Fitting a helical minibinder to a GntR-type protein

A protein surface rich in leucine, valine and methionine poses a problem of fit. Its nonpolar side chains offer plenty to bury but little directional guidance, and a partner must also accommodate the charges and exposed backbone around them. The site here, on an HTH gntR-type domain-containing protein from a Marinimicrobia bacterium, was such a surface.

Target sequence: MTTNIKYNKIDASPKIYENIVNSIRGLIETGELKKGERLPSERKLSDQFGVSRTAVREAIKSLNEIGVLDVQVGRGTFVSKDASTKLIDKMGLLMMMESVNTSDLHEVRQVLEIPIIRLAALNRKQKNIENLEKLLEEMKKNIDKPEVFIKADTNFHLELARATQNTVFYILINTIVTILQNAREFILQFDKEEYKKAIFYHGEILRYVTNEDSDGAELSMKAHLKHVGDTLEMTSKK

Starting binder, 72 residues: MSERELEQYKQIVRNFAKRFARIAKRFAESYLAGGGDDEYELFERVIRELNRLFEDFEEALERFFREAKEER

Backbone model:
Amino acid sequence: MTTNIKYNKIDASPKIYENIVNSIRGLIETGELKKGERLPSERKLSDQFGVSRTAVREAIKSLNEIGVLDVQVGRGTFVSKDASTKLIDKMGLLMMMESVNTSDLHEVRQVLEIPIIRLAALNRKQKNIENLEKLLEEMKKNIDKPEVFIKADTNFHLELARATQNTVFYILINTIVTILQNAREFILQFDKEEYKKAIFYHGEILRYVTNEDSDGAELSMKAHLKHVGDTLEMTSKK
Amino acid sequence: MSERELEQYKQIVRNFAKRFARIAKRFAESYLAGGGDDEYELFERVIRELNRLFEDFEEALERFFREAKEER
């Protein structure tokens, strides 16, 4: 824990709340406040900033609501270890979703996965490649088990989002993956021929991402998602 | 569950999916257009919007199930 952090006085201005938020955010961005580090109490921050305790409390509440700070009742206020932690905790609510219109979620995938696949090809780490290879093998081994196949398939897309090194892309894809993996109607819309196509496209995507070829990865992902969308459109007509 | 209750539930789910899609599409478009400038502000806004979306969804589900239980 760093105890030498300088919490400079805040100017007396009509935007006192914004100044407190920006001061704390700045300390986090520079690394002076580290992930998981405990902040001083509201009273101490009030004294150090030269502002009211009410203003500090509201700033902390705001930063907690967006996941920058983690207020732990009875333990204090901490710099969040992962800005997405609060959203991940709420993913269980998505397990309650029945009757989801999976075509709408597919449209979102088509928009999101293009920047994702380009960034993944540029930013992927060796561990991401290893995980993608494992997931592709899981797909191949489970072509006769629809629920297991779809889980491996959607986890492949989640690992691509992880390979971007961008938490917001990860959260957005994780939301979609969680819904689709539990949507029986989505799982049942695909047959073994569609699974073979998914395996082919995932193999091409993995090769392009491994070789840092963002253009090839994008073309393969577009083709893959078009086939998925065509299947969803055809089966929803029934 | 009654047919009215099922339709109310489906409306809650559709609203979540529609709002989520709007947030995700705006993020993707802004990210590609911005070239990296103000990424922190973009990430903060998206997370705030997602938190509000999940809070609204949780509240709607809690209200729905509470009201369905009271009708029994």

Every structure and every effect on binding came from a predictive model's assessment of the interface, and none was measured. In each round a script made one or more swaps in the incumbent, the best binder so far.

Round 1 tried Phe27→Tyr + Ala28→Met + Leu32→Met + Phe54→Lys, and predicted affinity was far lower. On the binder's first helix, Phe27 had rested against target Val168, Phe169 and Leu172, Ala28 against target Val111 and Leu112, and Leu32 against target Pro115. Phe54, on its second helix, had nestled among target Leu87, Lys90, Met91 and Leu94. A charge in that greasy patch was a plausible culprit, but the variant could not be placed reliably.

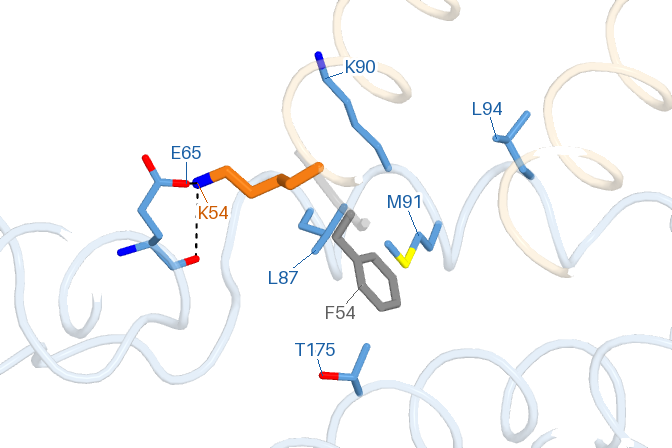
Phe54→Lys near target Leu87, Lys90, Met91 and Leu94, with the old side chain gray, the new one orange and target residues blue. These views use one predicted model apiece and draw its polar contacts as dashes; only those that persist from model to model count as bonds in the text.

In round 2, Arg52→Lys was predicted to weaken binding. Neither side chain made lasting contact from this second-helix position. Elsewhere, binder Tyr9 lost its hydrogen bond to the target Met96 backbone, and binder Tyr40 and Glu44 lost their packing and salt bridge, respectively, with target Arg25. The effect was presumably indirect.

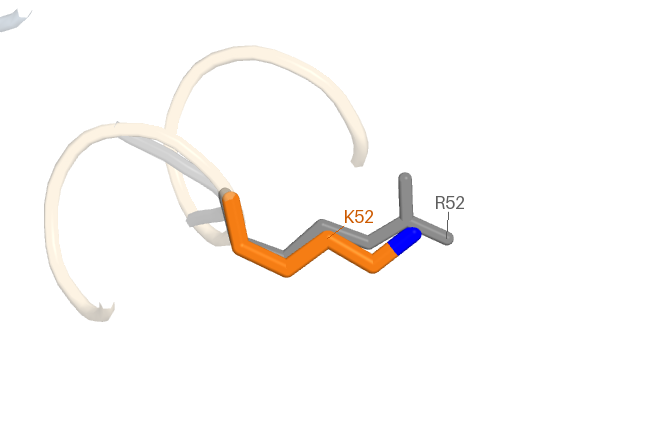
Arg52→Lys, with the old binder laid onto the new pose and no target residue near enough to draw.

Round 3 combined Leu32→His + Phe57→Ala + Glu58→Ala + Phe65→Met, and the modelled interface deteriorated severely, leaving no dependable binding mode. Binder Phe57 had covered target Leu93 and Met97, Glu58 had formed a salt bridge with target Lys90, and Phe65 had touched target Met96. Alanine supplies neither a broad ring nor a charge, which may explain much of the loss.

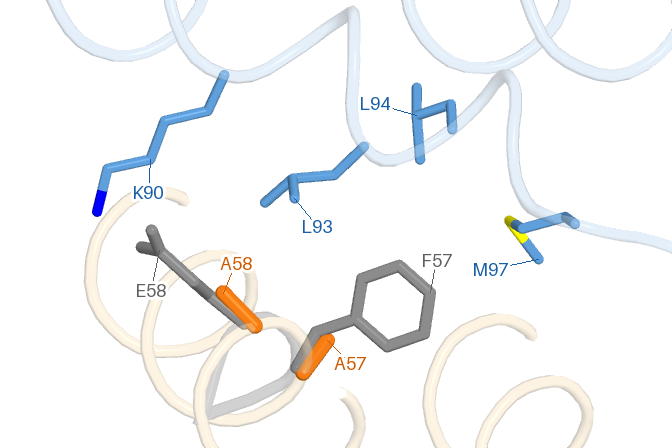
Phe57→Ala + Glu58→Ala, laid onto the earlier pose beside target Lys90, Leu93, Leu94 and Met97.

With Phe27→Glu + Ala28→Pro + Tyr40→His + Phe54→Met in round 4, computed binding went down steeply. The variant's position was uncertain, but chemistry suggested two liabilities: glutamate brought charge to a site facing nonpolar target residues, and proline tends to break helices. Binder Tyr40, hydrogen-bonded to target Arg25, was replaced as well.

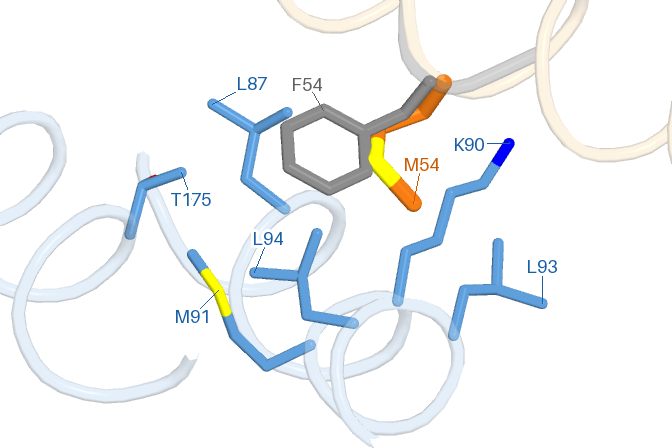
Phe54→Met, laid onto the earlier pose among target Leu87, Lys90, Met91 and Leu94.

Round 5, Lys10→Leu + Val13→Asn + Ala24→Phe + Phe43→Thr, was predicted to be very damaging. Binder Ala24 had only grazed target Val108, Leu112 and Leu172, yet a ring might not have fitted there. Threonine also offered less surface than Phe43 had presented to target Asn166 and Val168. Without a trustworthy structure, both explanations remained guesses.

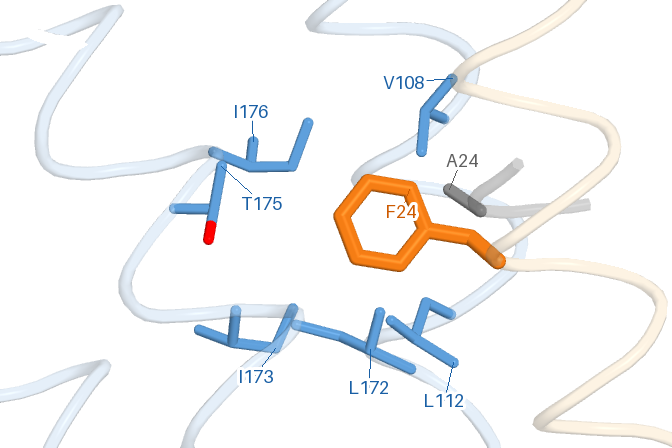
Ala24→Phe beside target Val108, Leu112 and Leu172.

Round 6 made the single swap Lys25→Leu, and predicted affinity was much lower. This first-helix lysine had formed a salt bridge with target Glu107, which leucine cannot do. No convincing complex emerged to show whether that was the cause.

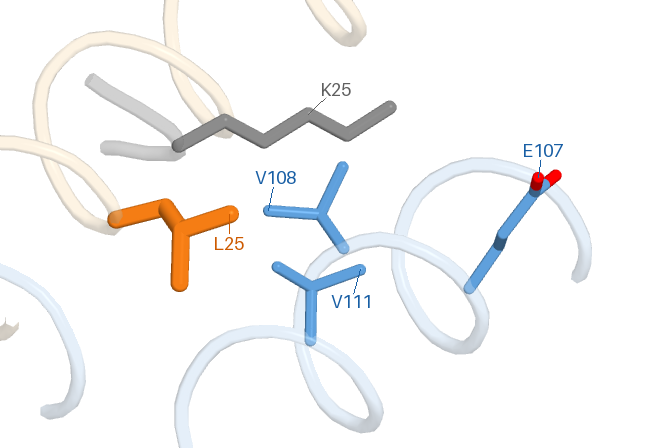
Lys25→Leu near target Glu107, Val108 and Val111.

Tyr9→His, in round 7, was predicted to weaken binding greatly. Early in the binder's first helix, Tyr9 had met a target loop, hydrogen-bonding to the backbone of Met96 and leaning on Glu98. The shorter histidine perhaps could not reach, though its placement was unresolved.

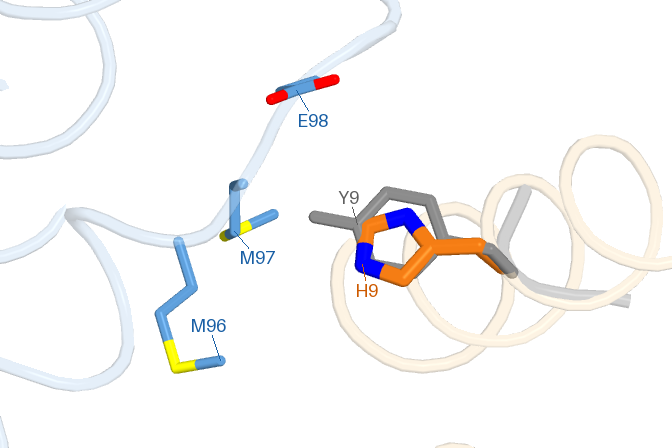
Tyr9→His, laid onto the earlier pose by target Met96, Met97 and Glu98.

Round 8 introduced Phe20→Arg, and computed binding went sharply down, with no credible docking. From the middle of the first helix, Phe20 had pressed against target Leu172, Thr175 and Ile176. Burying arginine there would probably strip water from its charge with little compensation.

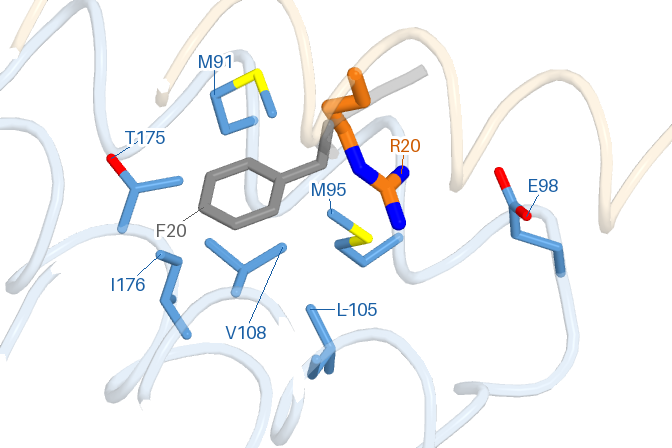
Phe20→Arg among target Leu105, Val108, Thr175 and Ile176.

In round 9, Val13→Asn was predicted to strengthen binding. Valine had lain against target Met97; asparagine kept that contact and added a hydrogen bond to the backbone of target Glu98. Loops often leave backbone groups available, which likely suited the small amide. This design became the incumbent, showing that round 5 had concealed a favorable swap.

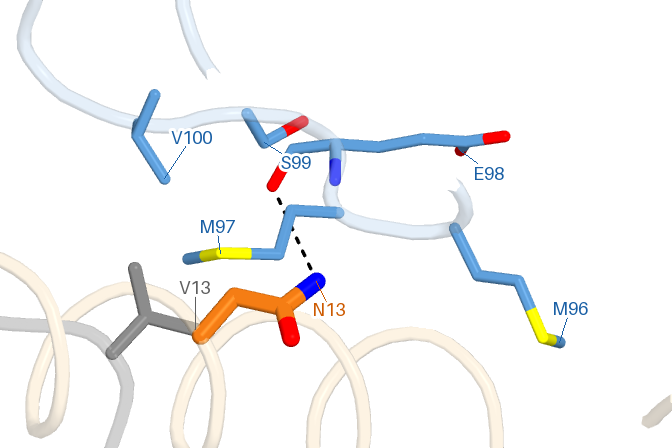
Val13→Asn beside target Met97, Glu98 and Ser99.

Round 10 repeated Lys25→Leu on the new incumbent, and the modelled interface again deteriorated badly, losing any reliable arrangement. Here the lysine had merely brushed target Val108, with no steady salt bridge. Losing that bridge therefore could not explain both results, and the contacts left the sensitivity unexplained.

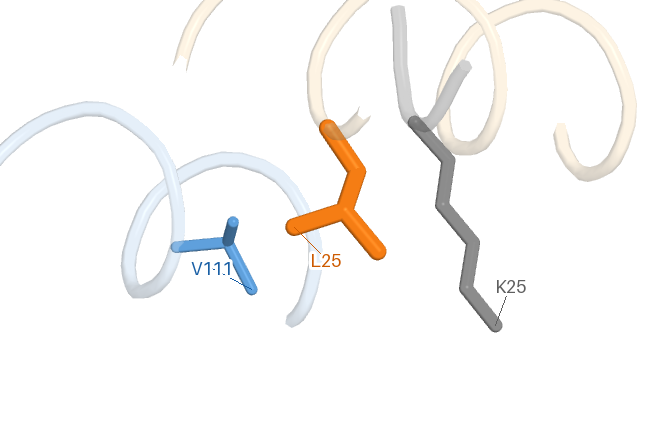
Lys25→Leu near target Val111.

Ala28→Trp followed in round 11, and predicted affinity was far lower. The binder's methyl group had sat against target Val111 and Leu112. A large, rigid indole probably exceeded the available room, although the variant's pose was too uncertain to confirm a clash.

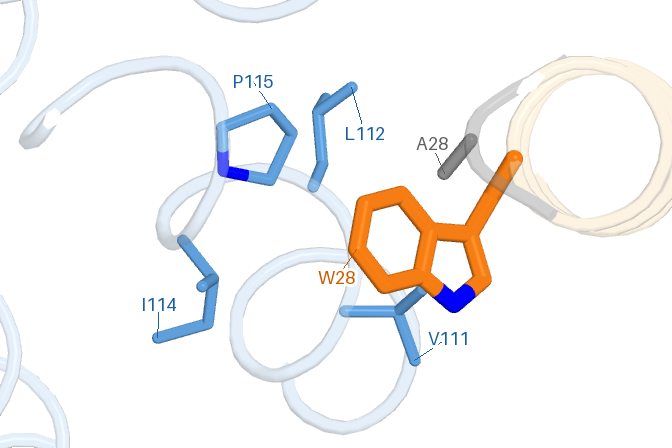
Ala28→Trp, laid onto the earlier pose against target Val111, Leu112 and Pro115.

Round 12 brought Lys10→Arg + Phe27→Tyr + Tyr40→Leu + Phe54→Lys, a set predicted to be highly damaging. As in round 1, both phenylalanines gave way to more polar residues at largely nonpolar patches, and no well-defined complex resulted. The repetition cast suspicion on that pair without separating its members.

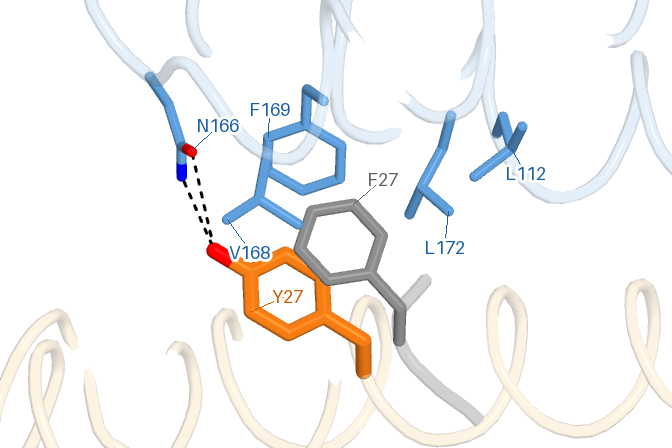
Phe27→Tyr near target Leu112, Val168, Phe169 and Leu172.

After Tyr40→Leu + Ile47→Leu + Asn51→Gln + Glu58→Lys in round 13, computed binding went down a long way. Along the binder's second helix, Leu40 stayed on target Arg25 but traded target Val21 for Glu29. Leu47 kept target Val168 while losing Ile66 and Leu87, and Gln51 lacked asparagine's hydrogen bond to the target Glu65 backbone. Charge reversal at position 58 removed the salt bridge to target Lys90, which paired with binder Glu55 instead, apparently too little to offset the losses.

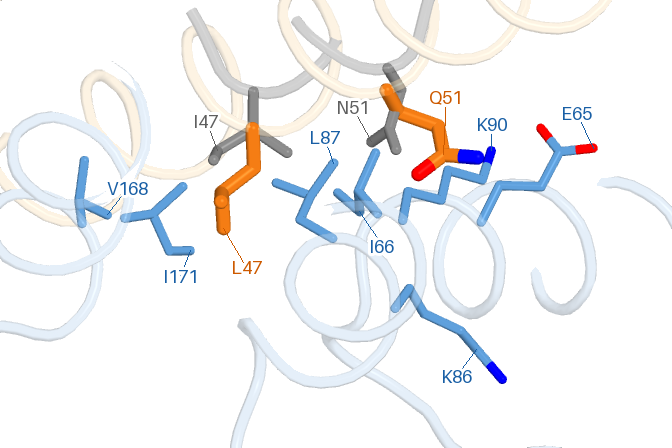
Ile47→Leu + Asn51→Gln near target Glu65, Ile66, Leu87 and Val168.

Round 14, Lys10→Gln + Phe54→Leu + Phe57→Tyr + Glu58→Asp, was predicted to weaken binding drastically. The second-helix swaps all faced the target stretch from Leu87 to Met97. A smaller hydrophobe, an added hydroxyl and a shorter acid may together have spoiled the fit, but the binder could not be located with confidence.

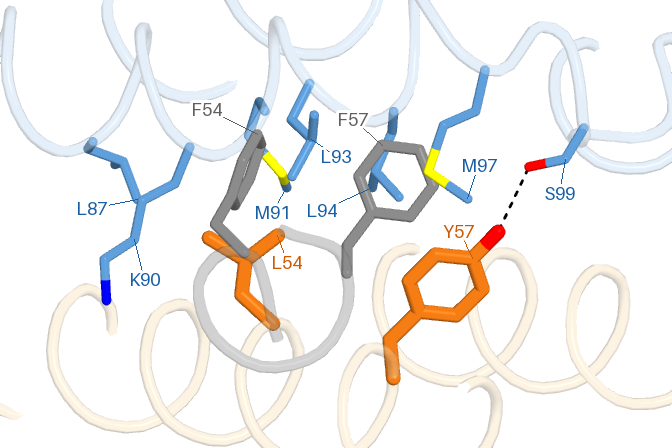
Phe54→Leu + Phe57→Tyr beside target Leu87, Lys90, Leu93, Leu94 and Met97.

Round 15 tested Lys10→Gln alone, which was predicted to be tolerated, with binding essentially unchanged. Glutamine kept lysine's contact with target Ser99 and added a hydrogen bond, perhaps one worth no more than a bond to water. The incumbent stayed, and the second-helix swaps became the likelier causes in round 14.

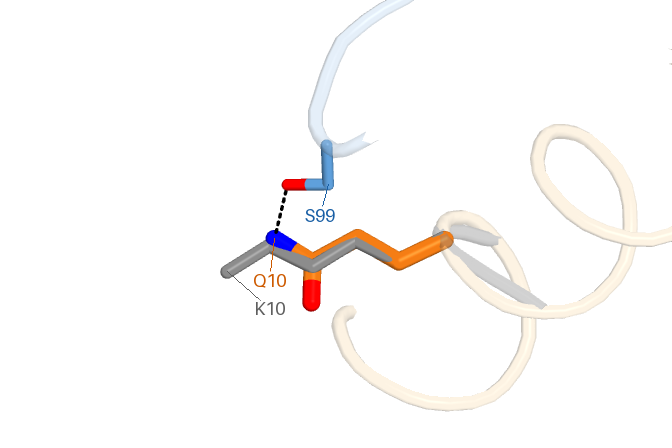
Lys10→Gln beside target Ser99, with the old binder laid onto the new pose.

Under Tyr9→Asp + Tyr31→Val + Asn51→Trp + Leu61→Asn in round 16, the modelled interface deteriorated heavily. Binder Tyr9 and Asn51 had both hydrogen-bonded to target backbone, Tyr31 had lain on target Pro115 and Phe169, and Leu61 had skimmed target Leu93. Disrupting those bonds plausibly contributed, though no dependable structure was obtained.

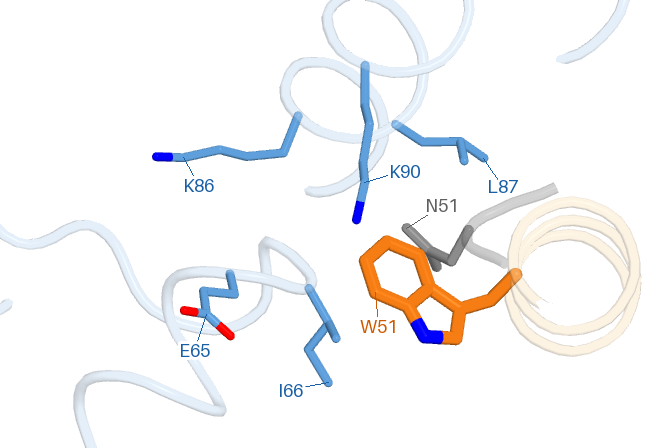
Asn51→Trp near target Glu65, Ile66, Lys86 and Leu87.

Round 17 tried Lys10→Tyr + Ala28→Ile + Tyr40→Leu + Phe65→Tyr, and predicted affinity was higher. Binder Tyr10 retained target Ser99 while gaining packing and a hydrogen bond with target Glu98. Ile28 reached beyond target Val111 and Leu112 to Pro115 and Phe169, suggesting room for more than alanine but less than tryptophan. Leu40 made only glancing contact with target Asn22 and Arg25, and Tyr65 lost phenylalanine's faint touch on target Met96. Elsewhere, binder Arg14 gained a hydrogen bond to target Ser99, and Lys25 settled against target Val108. Positions 10 and 28 looked the likeliest contributors, but neither swap was isolated. All four were carried forward.

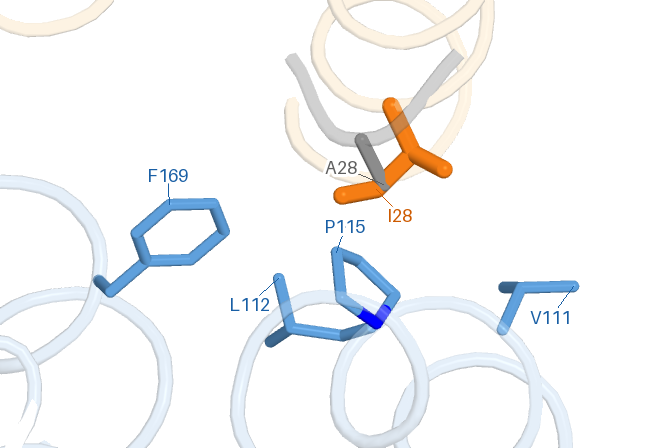
Ala28→Ile among target Val111, Leu112, Pro115 and Phe169.

The best design thus carried Lys10→Tyr + Val13→Asn + Ala28→Ile + Tyr40→Leu + Phe65→Tyr. Its interface was confidently modelled, and its predicted affinity was far higher than that of the start.

Final sequence: MSERELEQYYQINRNFAKRFARIAKRFIESYLAGGGDDELELFERVIRELNRLFEDFEEALERFYREAKEER

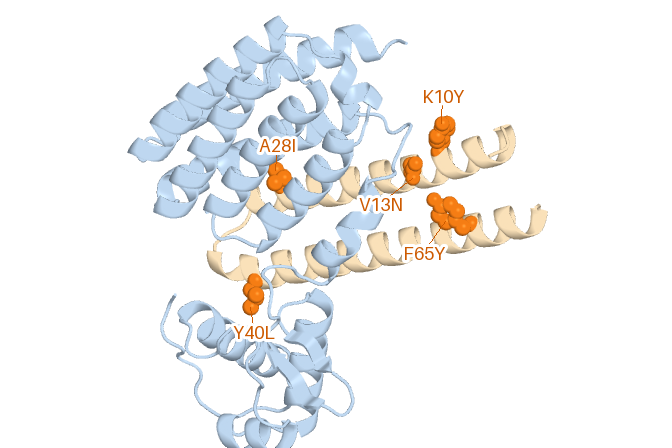
The whole final complex, with the target pale blue, the binder pale orange and side chains that differ from the start as orange spheres.

For this target, the predictions favored a nonpolar binder face built from phenylalanines at 16, 20, 27, 43, 54 and 57, with Ile47, Leu50 and a medium-sized hydrophobe such as isoleucine at 28. Among those rings, only Phe20 was tested alone. Around them, the predictions favored side chains able to hydrogen-bond with the target's Met96 to Ser99 loop, namely binder Tyr9, Tyr10, Asn13 and Arg14. They also favored keeping Asn51 by the target Glu65 backbone, Glu58 opposite target Lys90, and lysine at 25, while binder positions 40 and 65 appeared less demanding. They argued against charges on the nonpolar face, tryptophan or proline at 28, and assuming that a similar side chain would be a safe substitute.